Designing a minibinder against ribonuclease VapC

The target is ribonuclease VapC from Acidobacteriota.

Target sequence: MMPGFVIDASATLPWQFEDEATPWTEALLDRVQGGEEVRVPAHWPLEVANTLLMARRRGRVTADQVSEFIDDLAALPIRIEPPSNPAEWPTILTLAEKHRLTAYDAAYLALVQRTGLPLATLDGDLRKAAQAESAPLVEEA

Starting minibinder: SEEERLERQIEEVHERLRALMRQQKPVRREIVDLDAQIDANSSGVDRAELEAQLAAAKAVNRELRAQNKATLQRLWDLQAQLKAVQ

Predicted complex (target, then binder):
């Protein structure tokens, strides 16, 4: 069994939004359901919730579908990391400034560097930053 | 071997989960479309029919979700059995 990966909201949300789904994002879901350890920063739940809220307001999903997806995610073995402590902030801020990322996005890179787990993301800026740091990425098959 | 049998059963369950996802897709799309039509339709003439169609689609969705949940429980049971024999 694979040791796991770090996932961001961009790679998670295609599990709800079929028009964004690819064989790659479906394979990620298979891996989580199959018991691979998936880690996310402490702010990941609110990133997902905010995207679902905006999608509901735009009519892409119903309120019931949002609730169902949240329940489905809560049932998966996704490990939510504790909030960053101040000792981690210099690393996060350095990565954010170097790659012109938000601190939230940089926290994903910091988690990848700390754990050695590959990053699963569809965000182009975050992918470029990971490549520049030689951080492992979950590659498309 | 028991390990090989369990691995095969796990793959069959993954196939079932993918199939359930494929079945849910059009039902979820139909629910969104009907919900939007009900919101846009201020007349009472079509509303009752649209609401009946929505209720039927929601019933199909509930059944597919129940099957998905049961299938996930089966997957986790098989994973536990596989770990016990490795």
């Amino acid at each position: 069994m694979m040791p796991g990966f770090v996932i961001d909201a961009s790679a998670t949300l295609p599990w709800q939004f079929e028009d964004e789904a690819t064989p790659w994002t479906e394979a990620l879901l298979d891996r989580v359901q199959g018991g691979e350890e998936v880690r996310v920063p402490a702010h990941w739940p609110l990133e997902v919730a905010n995207t679902l809220l905006m999608a509901r307001r735009r009519g892409r999903v119903t309120a019931d579908q949002v609730s169902e997806f949240i329940d489905d995610l809560a049932a998966l073995p996704i490990r939510i990391e504790p909030p960053s402590n101040p000792a981690e902030w210099p690393t996060i801020l350095t990565l954010a400034e170097k790659h012109r990322l938000t601190a939230y996005d940089a926290a994903y890179l910091a988690l990848v560097q700390r754990t050695g787990l590959p990053l699963a993301t569809l965000d182009g800026d975050l992918r470029k930053a990971a490549q520049a740091e030689s951080a492992p990425l979950v590659e498309e098959a | 071997s028991e390990e090989e049998r369990l691995e095969r059963q796990i793959e069959e369950v993954h196939e079932r989960l993918r199939a359930l996802m494929r079945q849910q897709k059009p039902v979820r799309r139909e629910i969104v479309d009907l919900d939007a039509q009900i919101d846009a339709n201020s007349s009472g003439v079509d509303r009752a029919e649209l609401e009946a169609q929505l209720a039927a689609a929601k019933a199909v969705n509930r059944e597919l979700r129940a099957q998905n949940k049961a299938t996930l429980q089966r997957l986790w049971d098989l994973q536990a059995q596989l770990k016990a024999v490795q």

All structures and binding effects here are computed, and only experiments could confirm them.

Step 1. We begin with H14→R in the binder's first helix, where histidine rests against target D30. The variant ranks higher and becomes the incumbent. Arginine hydrogen-bonds to the backbone of D30, and its positive charge probably suits this acidic spot.

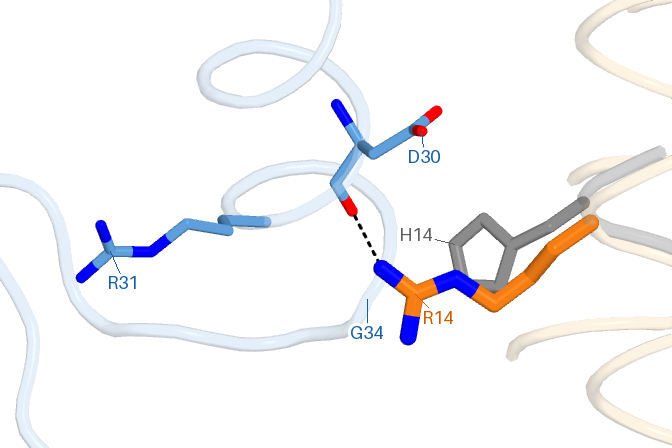
H14→R near target D30, R31 and G34, with the old side chain gray, the new one orange and target residues blue. Only one of the repeated predictions is pictured each time, with dashes for its possible hydrogen bonds; the text follows the consensus of the predictions, so the two can differ.

Step 2. R14→F replaces the arginine that bonds to the backbone of target D30. This is a poorer predicted binder, so arginine stays. The ring lies against target D30 and G34, but offers neither charge nor a hydrogen-bond donor, which may explain the drop.

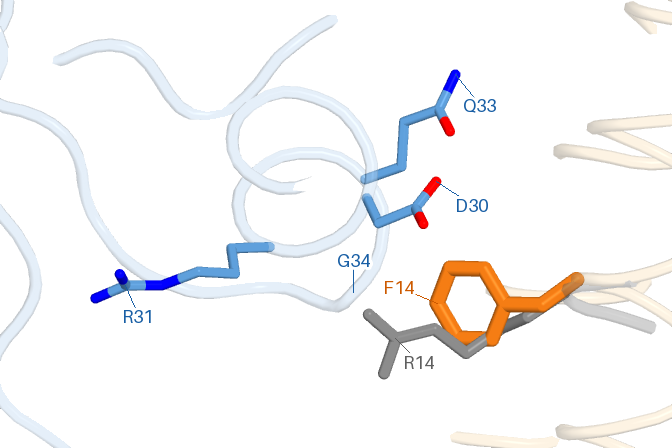
R14→F beside target D30, Q33 and G34.

Step 3. We pair K25→W with D35→S, both in the first helix. The lysine touches target E18 and forms a salt bridge with E26, while the aspartate leans on target T62. The pair outperforms the incumbent in silico and is carried forward. Tryptophan covers target E18 and A21, and serine only grazes T62. Binder M21 and R22 now engage target E26, and binder R28 bonds to the backbone of target W15. Better packing is a plausible cause, though we cannot credit either substitution alone.

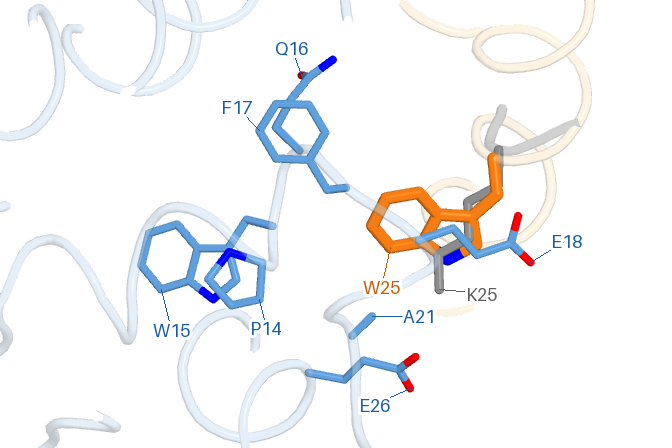
K25→W near target F17, E18 and A21.

Step 4. R29→Q changes a binder residue that forms a salt bridge with target E18. The ranking is essentially unchanged, and we keep the incumbent. Glutamine makes no lasting contact, so that bridge appears dispensable.

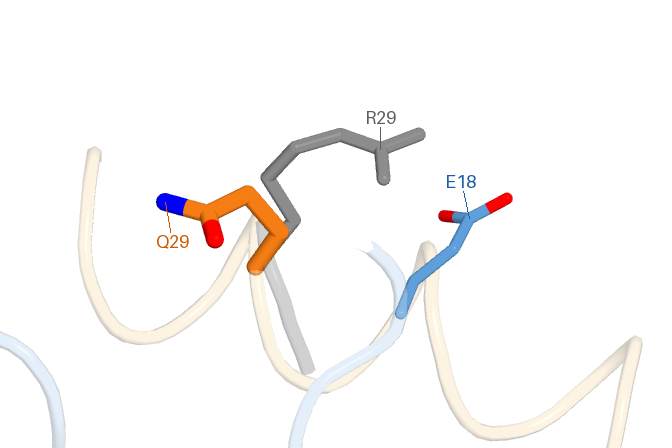
R29→Q beside target E18.

Step 5. Next come R18→E and I31→K. Binder R18 pairs with target D30, and I31 just brushes target T62 and Q65. The variant is predicted to bind far worse and is dropped. It has no reliable docking arrangement to inspect. Repulsion between the new glutamate and D30 is possible, but the lysine could also be responsible.

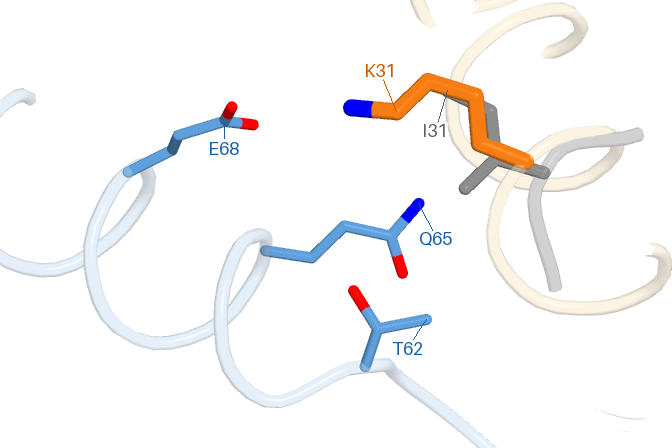
I31→K, overlaid on the earlier pose, near target T62, Q65 and E68.

Step 6. R18→P alters the same partner of target D30, while L72→M changes a second-helix residue lying against target Q33. The variant ranks about level, and the incumbent stays. Proline scarcely reaches D30, whereas methionine keeps Q33 and adds target L76. Binder K58 also gains a salt bridge with target D64. Since proline usually strains a helix, this tolerance is surprising. Either the R18 bridge matters little or the gains offset its loss.

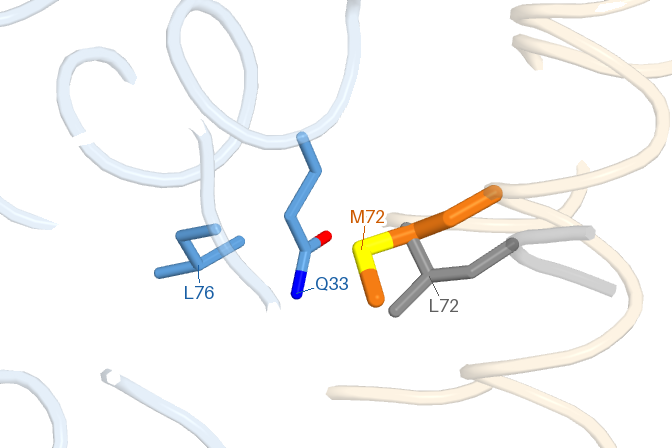
L72→M beside target Q33 and L76.

Step 7. We combine M21→V with R28→F. The methionine contacts target E26. The arginine lies against target Q16, hydrogen-bonds to the backbones of W15 and Q16, and bonds to Q65 through its own backbone. This variant ranks far lower and is discarded. No trustworthy pose emerges, so contacts cannot explain the result, although phenylalanine lacks arginine's side-chain donors and valine is a poor helix former.

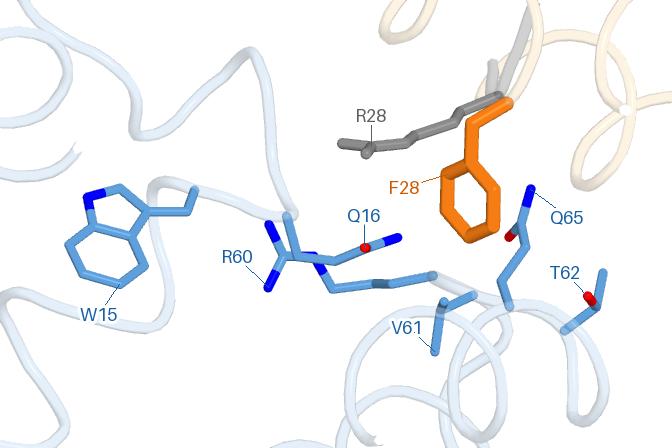
R28→F, overlaid on the earlier pose, near target W15, Q16 and Q65.

Step 8. W25→F comes with V32→N. The tryptophan sits on target E18 and A21, the valine on target R60 and V61. Predicted binding is about the same, so neither is adopted. Phenylalanine spreads across target W15 through E18 and A21, while asparagine bonds to the backbones of target G59 and R60. Both sites seem able to accept alternative contacts.

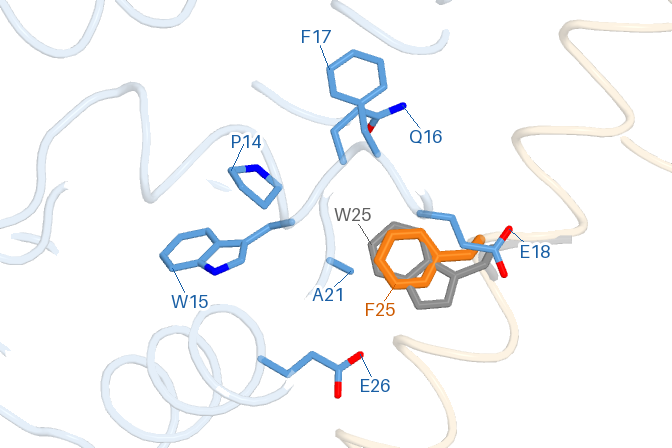
W25→F against target W15, Q16, F17, E18 and A21.

Step 9. In R14→K, the outgoing arginine holds target D30 through both a hydrogen bond and a salt bridge. The two designs perform comparably in silico, and arginine remains. Lysine has no persistent contact, though binder Q79 now touches target G34. A long, positive side chain near D30 may therefore matter more than any particular bond.

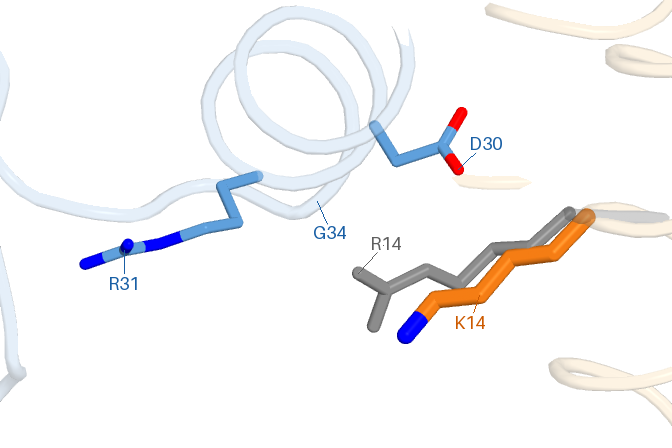
R14→K near target D30, R31 and G34.

Step 10. Now R28→F is made alone, replacing the arginine that grips the backbones of target W15 and Q16. It is a poorer predicted binder and is set aside. The ring touches target Q16, V61 and Q65, and its own backbone still bonds to Q65, but the side-chain hydrogen bonds are gone. Binder R14 also loses its salt bridge. Nonpolar contact apparently cannot replace those bonds. The milder drop suggests that M21→V added to the damage in step 7.

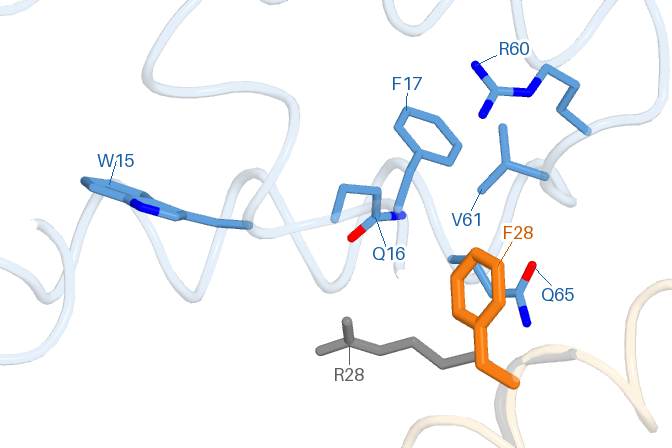
R28→F among target W15, Q16, V61 and Q65.

Step 11. W25→K and R28→N change the tryptophan covering target E18 and A21 and the arginine bonded to target W15 and Q16. The pair underperforms in silico, leaving the incumbent in place. Lysine touches only E18, and asparagine retains only the backbone bond to target Q65. Either loss could be responsible, and asparagine is probably too short to do arginine's job.

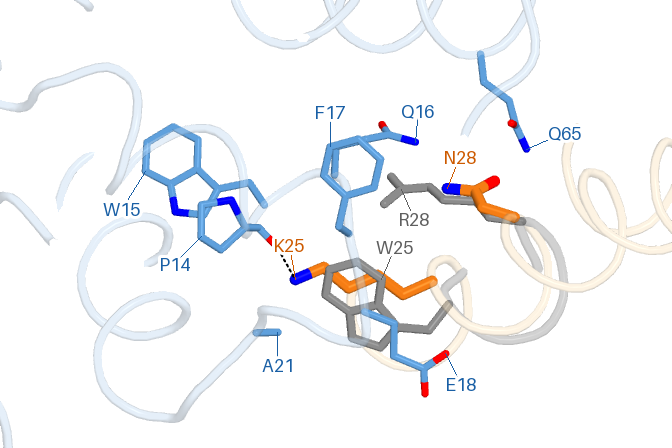
W25→K and R28→N near target W15, Q16, E18 and Q65.

Step 12. We try W25→H with V32→Y, again changing the contacts with target E18 and A21 and with target R60 and V61. The variant is predicted to bind much worse and is rejected. Histidine reaches only E18, while tyrosine lies along target G59 to V61 and bonds to the G59 backbone. Reduced coverage at 25 or excess bulk at 32 may contribute, but the contacts do not explain so large a fall.

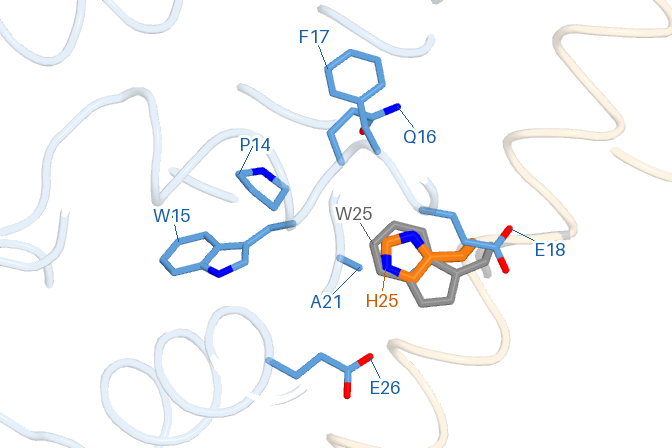
W25→H near target F17, E18 and A21.

Step 13. M21→L and W25→L replace the methionine on target E26 and the tryptophan on target E18 and A21. The result is a better predicted binder and our new incumbent. Binder L21 meets target L29, L25 settles against target Q16, F17 and E18, and binder R18 adds packing against D30. Leucine suits helices, and together these two probably match the target's nonpolar groups better.

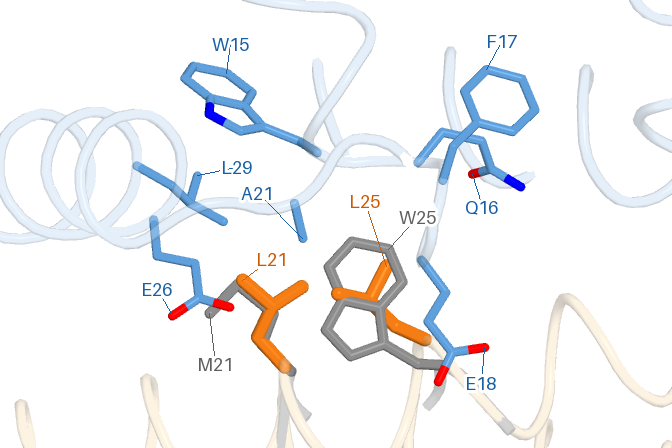
W25→L and M21→L near target Q16, F17, E18 and L29.

Step 14. R14→H and R29→D alter the arginine bonded to target D30 and another that now only skims target E18. The variant ranks lower and is not kept. Histidine merely rests on D30, aspartate brings negative charge close to E18, and binder L21 loses target L29. Step 1 suggests a cost from histidine, and repulsion may add to it.

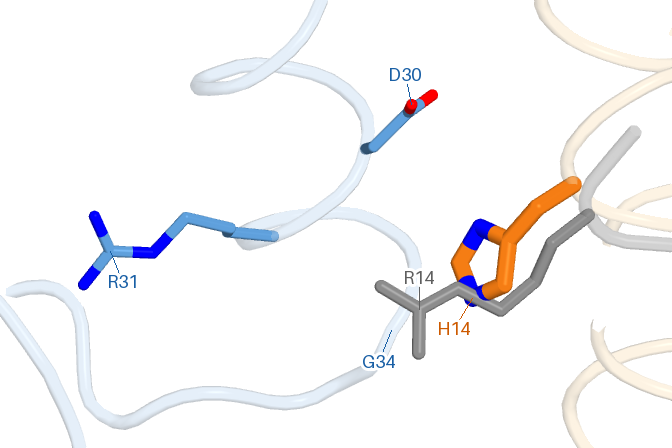
R14→H near target D30, R31 and G34.

Step 15. L21→R changes the leucine against target L29, and A48→R changes a second-helix residue with no stable target contact. The ranking hardly moves, so the incumbent holds. R21 keeps L29, bonds to the backbone of target W15 and pairs with E26, while R48 stays uninvolved. Binder R22 loses its own bridge to E26 and L25 loses target Q16, so gains and losses may cancel.

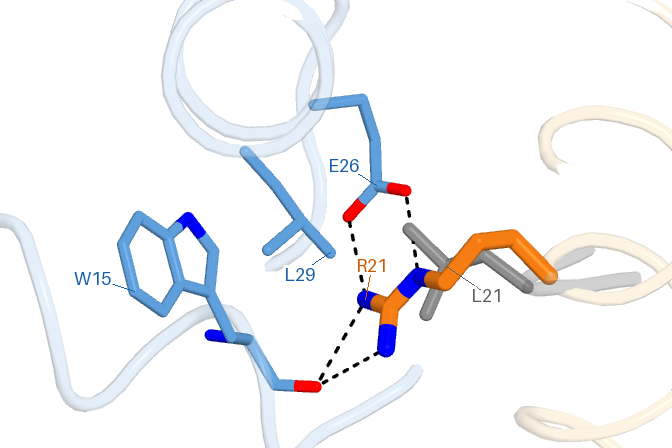
L21→R among target W15, E26 and L29.

Step 16. We make L25→S and N61→Y. The leucine covers target Q16 through E18, and the second-helix asparagine hydrogen-bonds to target E68. The variant underperforms badly in silico and is abandoned. The binder docks differently, with serine making no stable contact and tyrosine bonding to target Q33. Losing either original contact could have unsettled the pose.

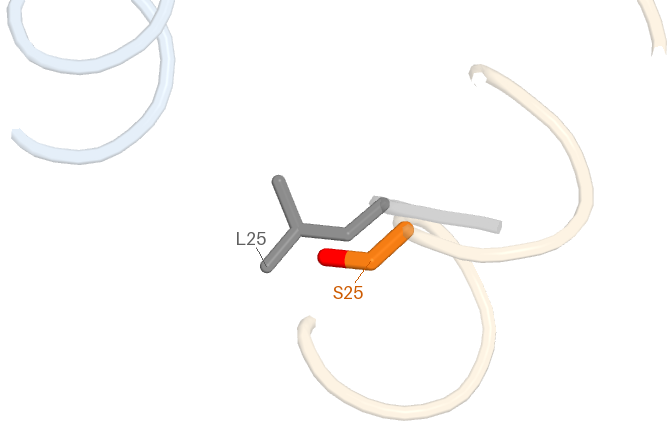
L25→S, with the old binder overlaid on the new pose and no target residue close enough to draw.

Step 17. L25→H and V32→A replace the leucine on target Q16 through E18 and the valine on target R60 and V61. This variant is predicted to bind worse, and the incumbent stands. Histidine touches only E18, alanine barely reaches the target's loop, and binder R28 loses its bond to target Q16. Thinner packing at either site is a likely cause.

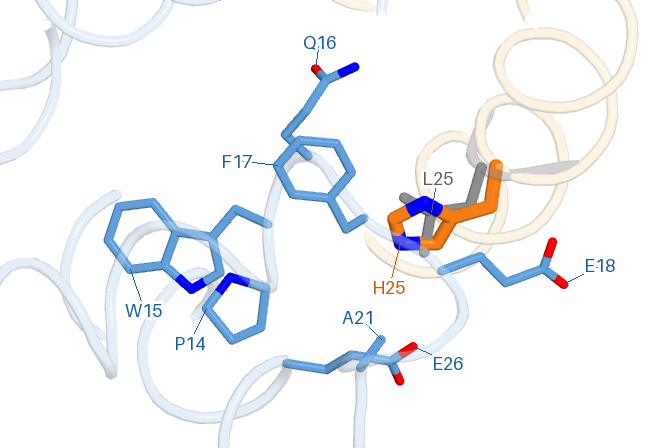
L25→H near target Q16, F17 and E18.

The best design overall comes from step 13. It carries H14→R, M21→L, K25→L and D35→S, and ranks far higher than the start, with a confidently predicted interface.

Final minibinder: SEEERLERQIEEVRERLRALLRQQLPVRREIVDLSAQIDANSSGVDRAELEAQLAAAKAVNRELRAQNKATLQRLWDLQAQLKAVQ

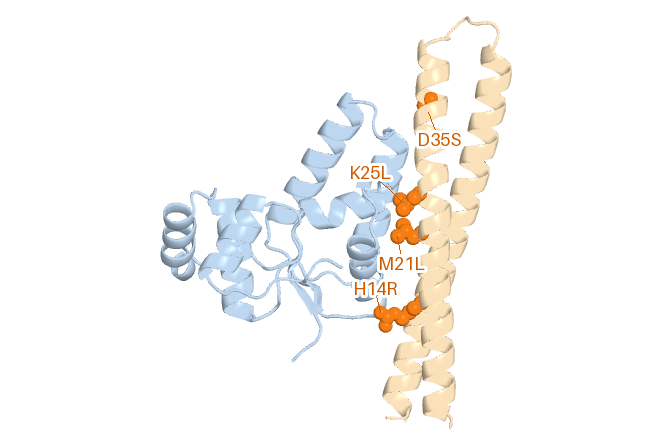
The final complex, with the target pale blue, the binder pale orange and side chains that differ from the start as orange spheres.

So what does this target want? The predictions favor positive charge facing its acidic D30 and E26, supplied by binder R14, R18 and R22. At 14, arginine or lysine serves better than histidine or phenylalanine. They favor arginine at 28, bonded to the target's backbone at W15 and Q16, and a sizeable hydrophobic residue at 25, over target Q16 through E18. Leucine at 25 does best when paired with leucine at 21, which meets target L29. At 32, a medium-sized side chain appears to suit the target's loop around R60.

On the second helix, N61 and R65 engage target E68 and D72, while L72, L75, W76 and Q79 hold target Q33 and G34, though these contacts are largely untested.

The predictions argue against rings at 14 and 28. More tentatively, because the evidence comes from paired substitutions, they disfavor small or polar residues at 25, valine at 21, and acidic residues facing target D30 or E18.